# Reading a nanobody interface with an SKP1-like protein

The starting design is a 125-residue nanobody modelled against an SKP1-like protein from Trifolium. All structures and outcomes here come from computation, and none is an experimental measurement.

Target sequence: MSERFADITKTISVDDVDTISVHKMNSKMLEMVLEYCKNVKHNSGLMTDVELKDWIAQFLDVDPKTLLDLLTSACYMKVDSLMKLTWSKIDGMIKGKTPEEISEIFGAADN

Starting nanobody: QVQLVESGGGLVQAGGSLRLACIASGRTSDILIMAWFRQAPGKEREFVAAINWFGDSTYYGESVKGRFTISRDNAKNTVYLQMNRLKPEDTAVYFCAAAARFSAYFYSSGGYAFWGQGTQVTVSS

Here is the predicted structure of the unmutated complex.
């Protein structure tokens, strides 16, 4: 964990995100972003396109609050493909909804 | 660590158009979403429009939908608000806002951490 975290931090924070921003991430979100990178960015040839698509769909099958936190974490780590996938799912959940309906989906306590 | 500066406000006759710009500086790589809000005298800040980092998701308040268009130019760190068919009720101070988080309350001022100083738009009848 800490060795992989340091490696990922070095790769990403040198280019896009400073060390302080990465250290502010909770461990759950860091683990999710790293798991995504492991299975998508470093998984050349281990899955077919269909298998990868199914894996991503299952990976993003999480509660709405977790989707919002994951989007923020992907932005901090500059994982653009994850940002785009996560935003697309969130956008599909809120498209055509009123502010009241959106609050119900994501919970009123999130402000 | 993010500064936002609005420009493009002014006086315009009803039916006219204005284009607002919001230039972001500082740690702009952390910004996920930018928005425009407006505040008329004696009223609460009202959500006008928002745009994500990629520019491919836009959101509009009901009172401006179909008349206003939000867009962005990441090379210039600038977000624009094209305001067409302006009405006297569009008269307000327009504020640029930004957040490093996408909140379910992106249509509320509480969803944004960074704010500009505002630019006055006055629509005469």
């Amino acid at each position: 964990m800490s060795e992989r975290f340091a490696d990922i931090t070095k790769t990403i924070s040198v280019d896009d995100v400073d060390t302080i921003s990465v250290h502010k991430m909770n461990s759950k979100m860091l683990e999710m972003v790293l798991e995504y990178c492991k299975n998508v960015k470093h998984n050349s040839g281990l899955m077919t396109d269909v298998e990868l698509k199914d894996w991503i769909a299952q990976f993003l099958d999480v509660d709405p609050k977790t989707l919002l936190d994951l989007l923020t974490s992907a932005c901090y780590m500059k994982v653009d493909s994850l940002m785009k996938l996560t935003w697309s799912k969130i956008d599909g959940m809120i498209k055509g909804k009123t502010p009241e309906e959106i609050s119900e989906i994501f919970g009123a306590a999130d402000n | 660590q993010v500064q936002l500066v609005e420009s493009g406000g002014g006086l315009v006759q009803a039916g006219g158009s204005l284009r607002l710009a919001c230039i972001a500086s500082g740690r702009t790589s952390d910004i996920l979403i930018m928005a425009w809000f407006r505040q008329a005298p004696g009223k609460e800040r009202e959500f006008v429009a928002a745009i994500n980092w990629f520019g491919d998701s836009t959101y509009y308040g009901e009172s401006v939908k179909g008349r206003f268009t939000i867009s962005r130019d990441n090379a210039k760190n600038t977000v624009y608000l094209q305001m067409n068919r302006l009405k006297p009720e569009d008269t307000a101070v327009y504020f640029c806002a930004a957040a490093a988080r996408f909140s379910a309350y992106f249509y509320s001022s509480g969803g944004y951490a960074f704010w500009g100083q505002g630019t006055q738009v006055t629509v005469s009848s």

Numbering runs sequentially along each chain, without an antibody scheme.

The nanobody lays all three CDR loops on a largely helical surface. In CDR1, L32 and I33 lie against target W87, while R27 and S29 make polar contacts with target D18 and K78. In CDR2, N52 also meets target W87, F54 rests on target M83 and K84, and Y59 hydrogen-bonds to target W87 and D91. CDR3 sets F102 among target L71, W87, I90 and I94, pairs R101 with target D69, and reaches toward the target's C-terminus.

Each mutant carries substitutions in the nanobody and is compared with the incumbent, the best design so far.

## Mutant 1

The substitutions are R to L at position 27 and Y to T at position 105. R27 forms a salt bridge with target D18, and Y105 lies against target S103, D110 and N111.

Predicted binding is reduced. L27 finds no stable partner, T105 only grazes target A109, and the nanobody's Y59 loses its hydrogen bond to target W87. Leucine cannot pair with a carboxylate, which may matter, but the two effects are not separated.

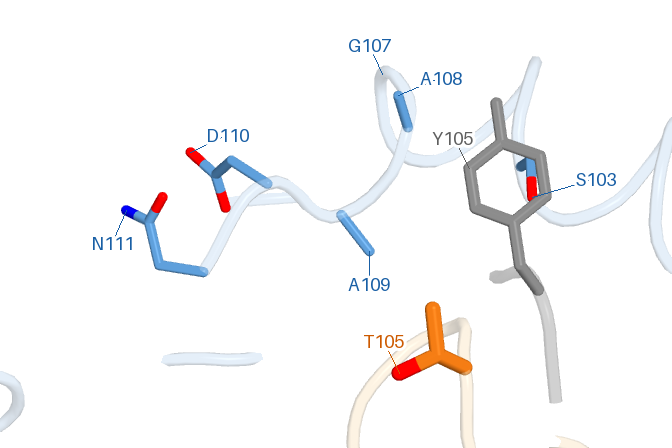
Y to T at position 105 near target S103, A109, D110 and N111, with the old side chain gray, the new one orange and target residues blue. In every panel, a dashed line is a polar contact in that particular model; the text counts only contacts that most of the models share.

## Mutant 2

Y105 changes again, this time Y to Q, alongside S to I at position 57. S57 only brushes target W87 and D91.

This mutant comes out ahead in the prediction and becomes the incumbent. I57 settles against both target residues, Q105 lightly touches target A108 and D110, and the Y59 bond to target W87 again disappears. Added nonpolar surface against the tryptophan is the likelier source of the gain, though neither substitution is tested alone.

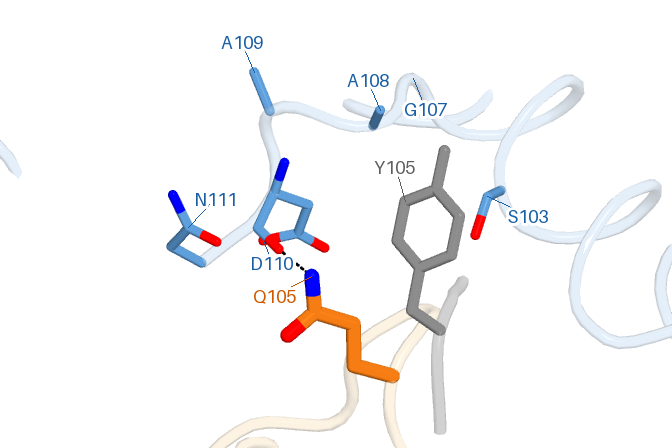
Y to Q at position 105, beside target S103, A108, D110 and N111.

## Mutant 3

The substitution is L to F at position 32, where leucine contacts target L71, C75 and W87.

The change is predicted to weaken binding. F32 keeps those partners and reaches target M83, but the nanobody's F102 loses target I94. The larger, rigid ring may disturb how neighboring side chains fit, so an extra contact need not be a gain.

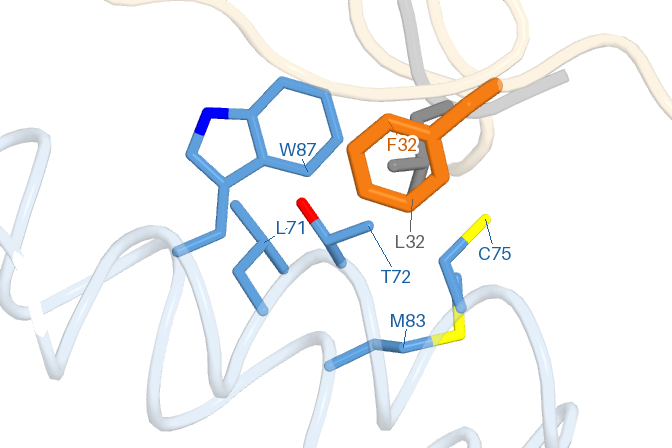
L to F at position 32, with target L71, C75, M83 and W87.

## Mutant 4

This mutant combines N to M at position 52 with A to L at position 104. N52 rests on target W87, and A104 on target F106.

It falls far behind in the prediction, and no reliable binding arrangement emerges. Both replacements are larger, so crowding is plausible, but the cause cannot be located.

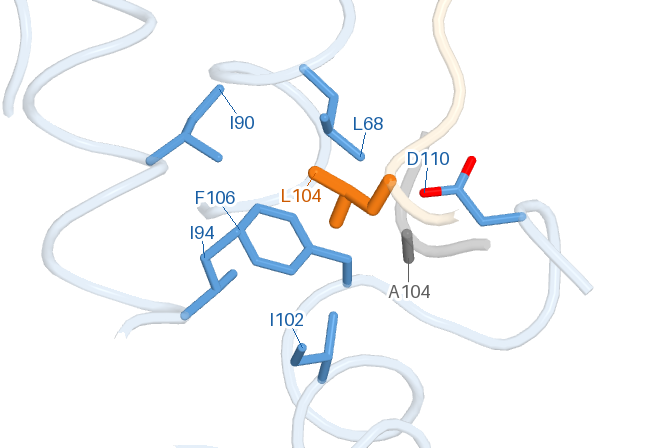
A to L at position 104, among target L68, I90, I94, I102 and F106.

## Mutant 5

The substitutions are A to T at position 100 and F to L at position 102. A100 skims target T72, while F102 sits among target L68, L71, W87, I90 and I94.

Predicted binding is improved, and both substitutions join those at 57 and 105 in the new incumbent. T100 still only skims target T72. L102 keeps the patch except for target I94, and the nanobody's L32 loses target W87. Leucine may fit this hydrophobic surface more comfortably, but the contacts do not explain the gain or assign it to either substitution.

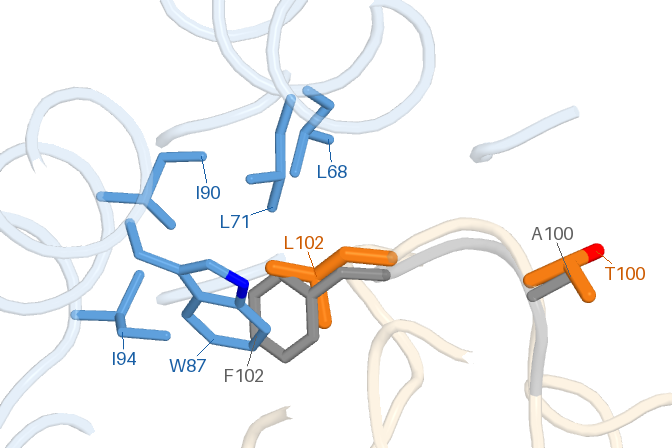
F to L at position 102 and A to T at position 100, with target L68, L71, W87, I90 and I94.

## Mutant 6

Here the changes are I to L at position 33 and R to P at position 101. I33 contacts target W87, and in this incumbent R101 lies against target T72.

The mutant is predicted to bind worse. Both new residues keep those partners, and the nanobody's D30 gains target Y76, but L102 loses target I90. Proline may constrain CDR3 unfavorably, or leucine may fit the tryptophan less well.

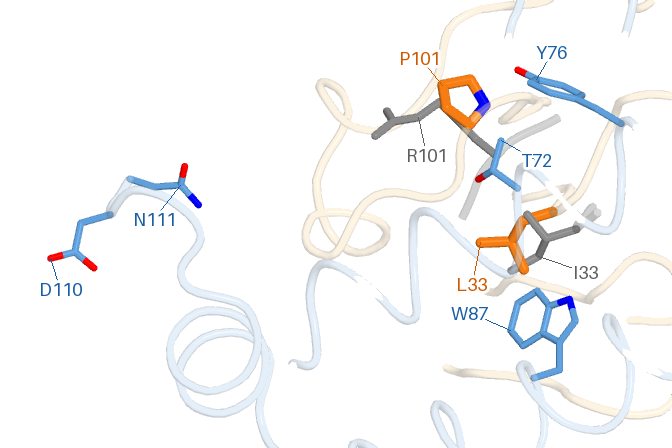
R to P at position 101 and I to L at position 33, with target T72, Y76 and W87.

## Mutant 7

N to M at position 52 is now paired with I to R at position 57. Both existing residues touch target W87, and I57 also touches target D91.

Predicted binding drops sharply, leaving no trustworthy placement of the nanobody. Methionine at 52 is shared with mutant 4, which makes it a suspect, although a long, charged arginine beside the tryptophan could also be responsible.

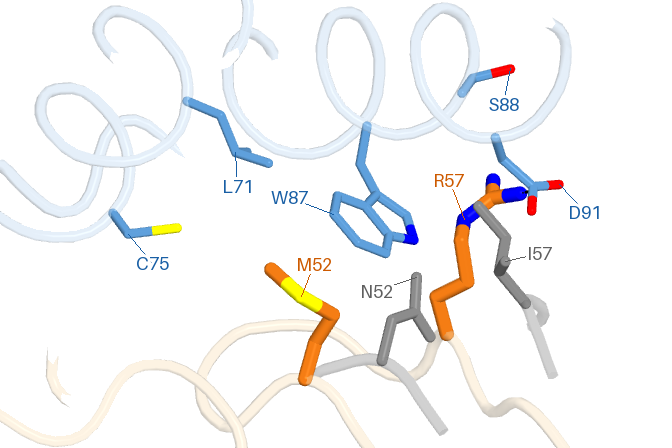
I to R at position 57 and N to M at position 52, near target W87, S88 and D91.

## Mutant 8

The substitutions are L to Q at position 102 and Y to V at position 107. L102 lies on target L68, L71, W87 and I90, and Y107 on target P99 and I102.

The pair is predicted to weaken binding greatly, and the complex cannot be modelled with confidence. A polar amide would suit the hydrophobic patch poorly, and valine lacks the ring's reach. Either could account for the result.

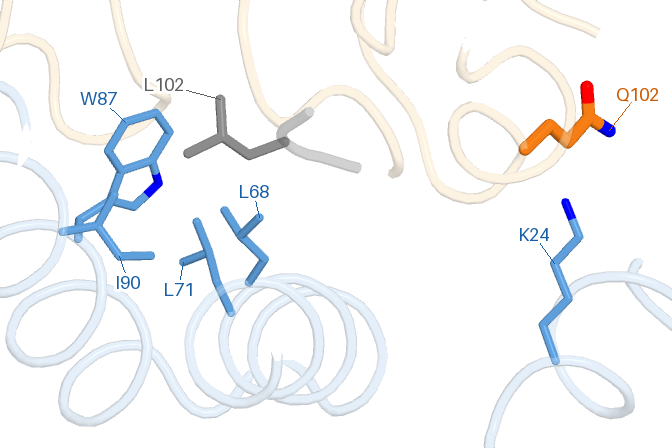
L to Q at position 102, laid onto the earlier design's pose near target L68, L71, W87 and I90.

## Mutant 9

This mutant has L to V at position 32 and Y to R at position 59. L32 now contacts target L71, T72 and C75. Y59 hydrogen-bonds to target D91 and leans on target I94.

It comes out far behind in the prediction, with an uncertain binding position. Valine may be too short to fill the site, while arginine removes an aromatic surface. Their effects cannot be told apart.

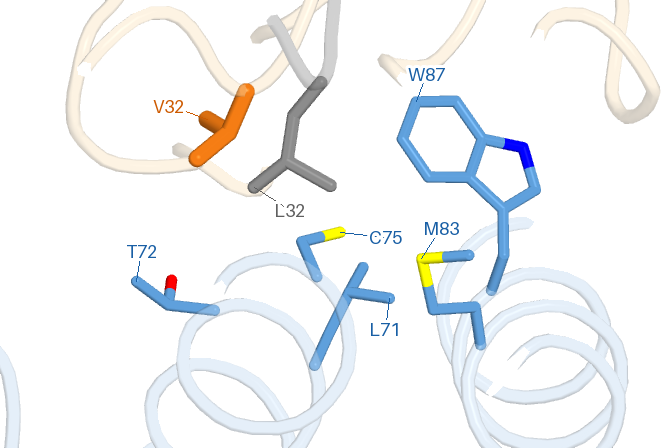
L to V at position 32, with target L71, T72, C75, M83 and W87.

## Mutant 10

The changes are Y to F at position 59, which contacts target D91 and I94, and R to Q at position 101, which contacts target T72.

Predicted binding is essentially unchanged, so the incumbent stays. F59 keeps target I94 but cannot hydrogen-bond to target D91, and Q101 only grazes target T72. Elsewhere, S29 gains a hydrogen bond to target K78 and F54 meets target W87. The hydroxyl and the positive charge both appear dispensable, unless these gains offset their loss.

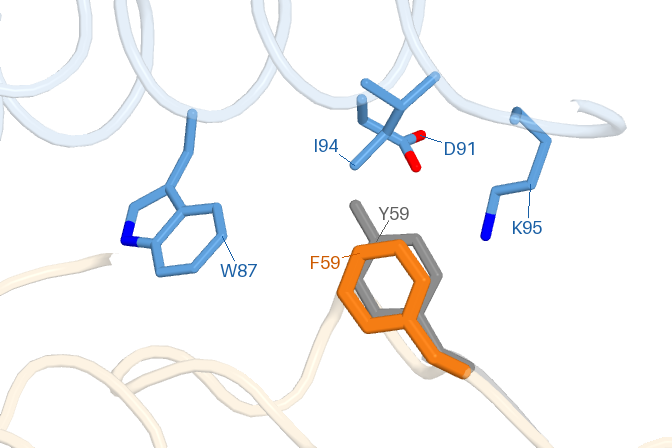
Y to F at position 59, with target W87, D91, I94 and K95.

## Mutant 11

I to V at position 33 accompanies R to P at position 101. The existing residues contact target W87 and T72, respectively.

Predicted binding is greatly reduced. V33 still meets target W87, P101 scarcely reaches target T72, and the nanobody's L32 trades target T72 for W87. This differs from mutant 6 only at position 33 and fares worse, suggesting that valine is too small there, at least alongside the proline.

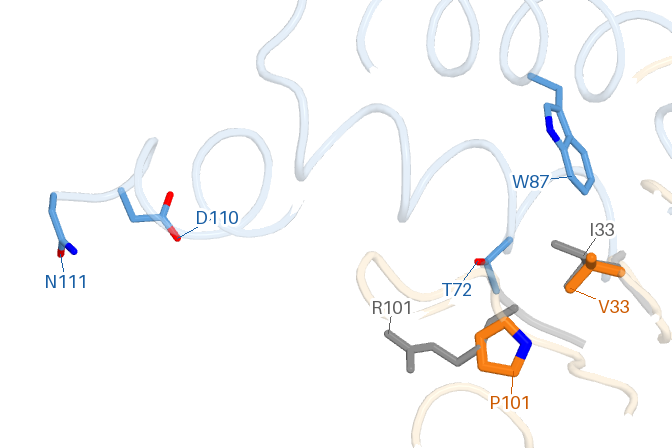
R to P at position 101 and I to V at position 33, with target T72 and W87.

## Mutant 12

The substitution is D to Y at position 30. D30 forms salt bridges with target R4 and K78.

The mutant comes out about level in the prediction and is not kept. Y30 lies against target Y76 and K78, so ring packing seems to compensate for the lost charge pairing.

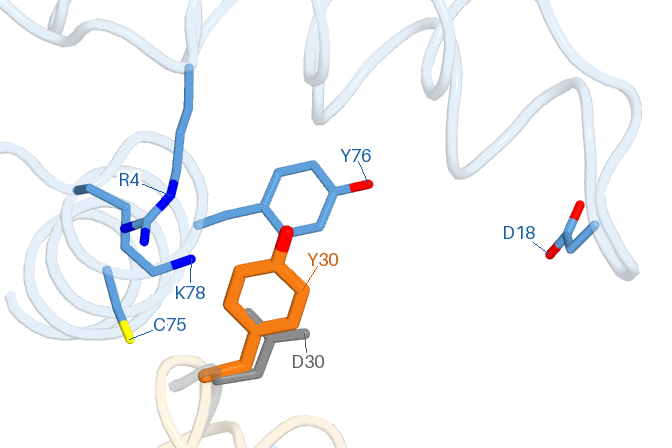
D to Y at position 30, with target R4, Y76 and K78.

## Mutant 13

The substitutions are L to M at position 102 and S to D at position 103. L102 occupies the patch around target L71 and W87, while the nanobody's S103 lightly touches target D110.

This mutant is predicted to bind far worse and yields no dependable model of the complex. The new aspartate could repel target D110, or flexible methionine could fit the patch poorly.

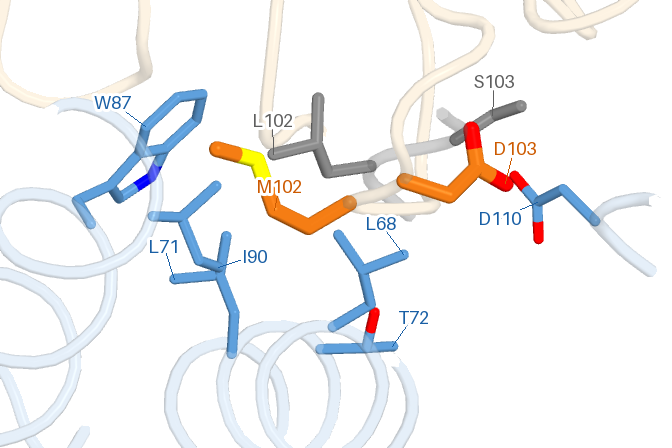
L to M at position 102 and S to D at position 103, laid onto the earlier design's pose near target L68, L71, W87, I90 and D110.

## Mutant 14

D to S at position 30 comes with Y to F at position 107. D30 pairs with target R4 and K78, and Y107 rests on target P99 and I102.

Predicted binding is about the same, and neither substitution is carried forward. S30 only brushes target D18, C75 and K78, while F107 keeps target I102. The nanobody's F54 gains target W87 and its F106 gains target I90. L102 loses target I90 but adds a backbone hydrogen bond to target T72. Gains and losses may be cancelling.

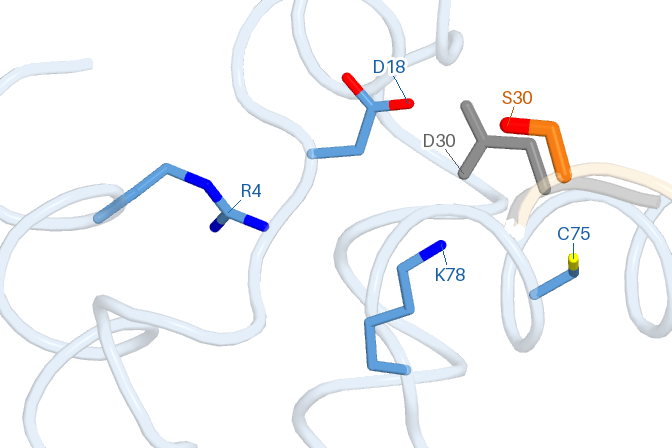
D to S at position 30, with target R4, D18, C75 and K78.

## Mutant 15

The substitution is I to N at position 33, whose partner is target W87.

It is predicted to weaken binding severely, and the nanobody no longer takes a well-defined position. Because this is the only change, it shows the position to be sensitive. Asparagine probably cannot replace the nonpolar surface that isoleucine presents to the indole ring.

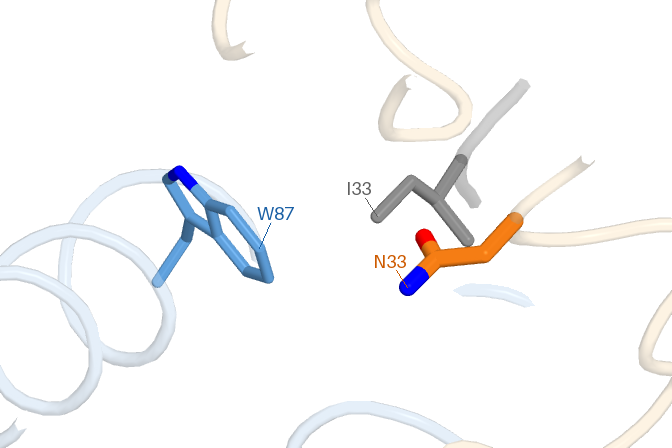
I to N at position 33, beside target W87.

## Mutant 16

This mutant combines I to K at position 33 with Q to N at position 105. I33 contacts target W87, whereas Q105 has no lasting target contact in the incumbent.

The mutant lands far behind in the prediction, without a convincing bound arrangement. Lysine is the likelier cause, since a polar residue at 33 is already enough to do this in mutant 15.

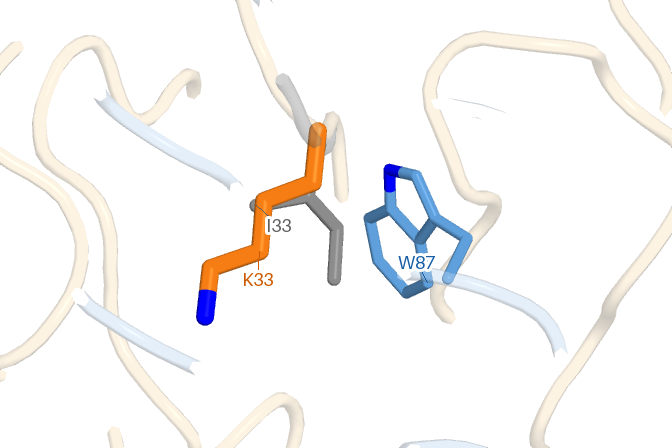
I to K at position 33, laid onto the earlier design's pose beside target W87.

## Mutant 17

The changes are R to V at position 101 and L to V at position 102. R101 contacts target T72, and L102 contacts target L68, L71, W87 and I90.

Predicted binding is reduced. V101 only skims target T72, V102 keeps the patch except for target I90, and the nanobody's L32 regains target W87. The shorter side chain at 102 may underfill the site, though the change at 101 could contribute.

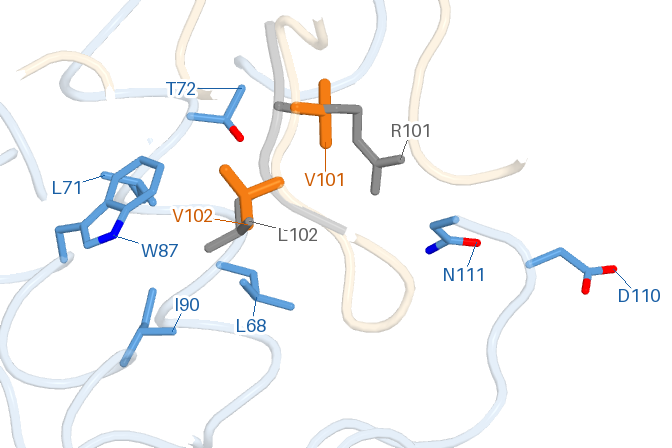
L to V at position 102 and R to V at position 101, with target L68, L71, T72, W87 and I90.

## Mutant 18

The substitutions are L to M at position 32 and I to K at position 57. L32 lies on target L71, T72 and C75, and I57 on target W87 and D91.

This mutant comes out behind in the prediction. M32 adds target W87, and K57 keeps its partners while forming a salt bridge with target D91, but L102 loses target I90. Both replacements are more flexible and lysine is costly to desolvate, which may outweigh the new contacts.

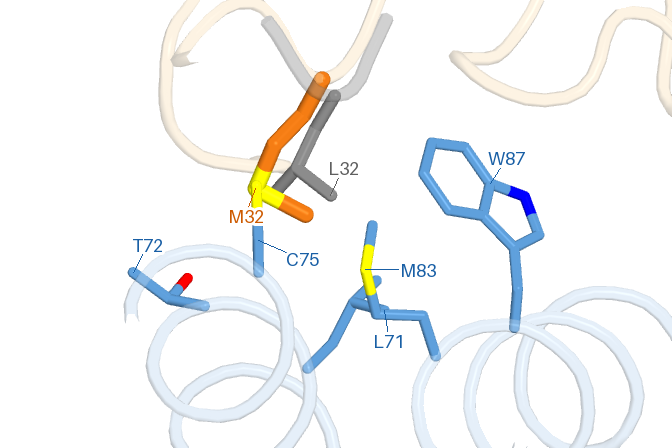
L to M at position 32, with target L71, T72, C75, M83 and W87.

## Mutant 19

The substitution is Y to F at position 107, this time alone. Y107 rests on target P99 and I102.

It is predicted to strengthen binding and becomes the incumbent. F107 keeps target I102, the nanobody's F54 gains target W87, and its F106 gains target L68. L102 adds a backbone hydrogen bond to target T72 while losing target I90, and R101 leaves target T72. Removing the hydroxyl may let CDR3 settle differently. The comparison with mutant 14 also suggests that serine at 30 carries a cost, having neither aspartate's charge nor tyrosine's packing.

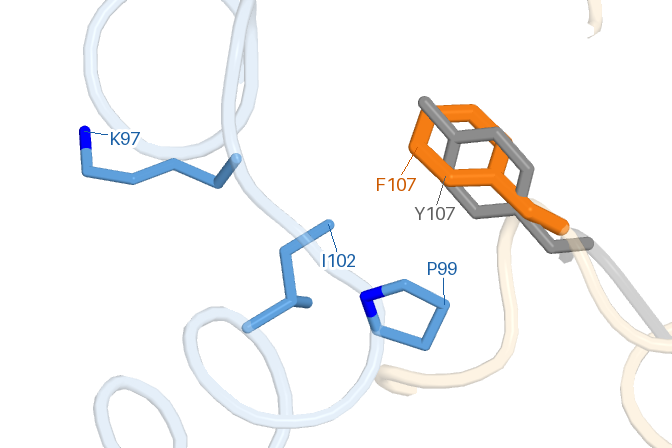
Y to F at position 107, with target K97, P99 and I102.

## The resulting design

Mutant 19 is the best design overall. It carries I57, T100, L102, Q105 and F107, has a confidently modelled interface, and is predicted to bind far better than the starting nanobody.

Final nanobody: QVQLVESGGGLVQAGGSLRLACIASGRTSDILIMAWFRQAPGKEREFVAAINWFGDITYYGESVKGRFTISRDNAKNTVYLQMNRLKPEDTAVYFCAAATRLSAQFFSSGGYAFWGQGTQVTVSS

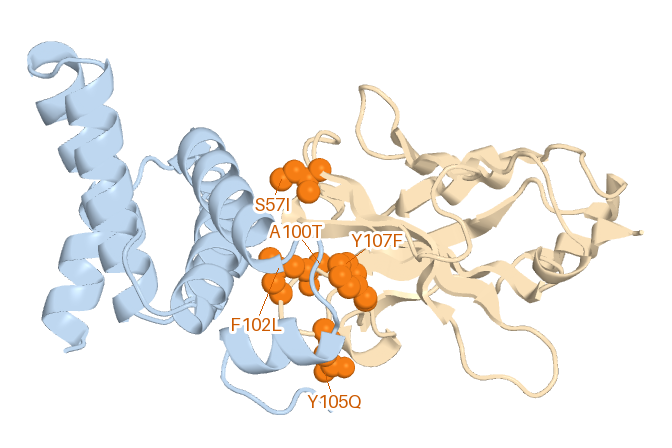
The final complex, with the target pale blue, the nanobody pale orange and side chains that differ from the start as orange spheres.

## What this target wants from a binder

The predictions favor close, mostly nonpolar packing around target W87, supplied by the nanobody's I33, N52, F54, I57, L102 and F106. Position 33 has the clearest need for a hydrophobic side chain, with isoleucine the best of those tried. The favored designs have leucine at 32 and 102 against the helix bearing target L68, L71 and C75, and isoleucine at 57. At 107, phenylalanine is preferred to tyrosine against target I102.

Polar contacts complete the interface: R27 with target D18, D30 with target K78, and Y59 with target D91. The predictions allow some latitude here, accepting tyrosine at 30, and phenylalanine at 59 together with glutamine at 101.

They argue against polar residues at 33 and phenylalanine at 32. Evidence from paired substitutions also cautions against methionine at 52, positive charge at 57, proline at 101, aspartate at 103, and shorter or polar side chains at 102. On this surface, predicted binding seems to depend more on how well side chains fit than on how many neighbors they touch.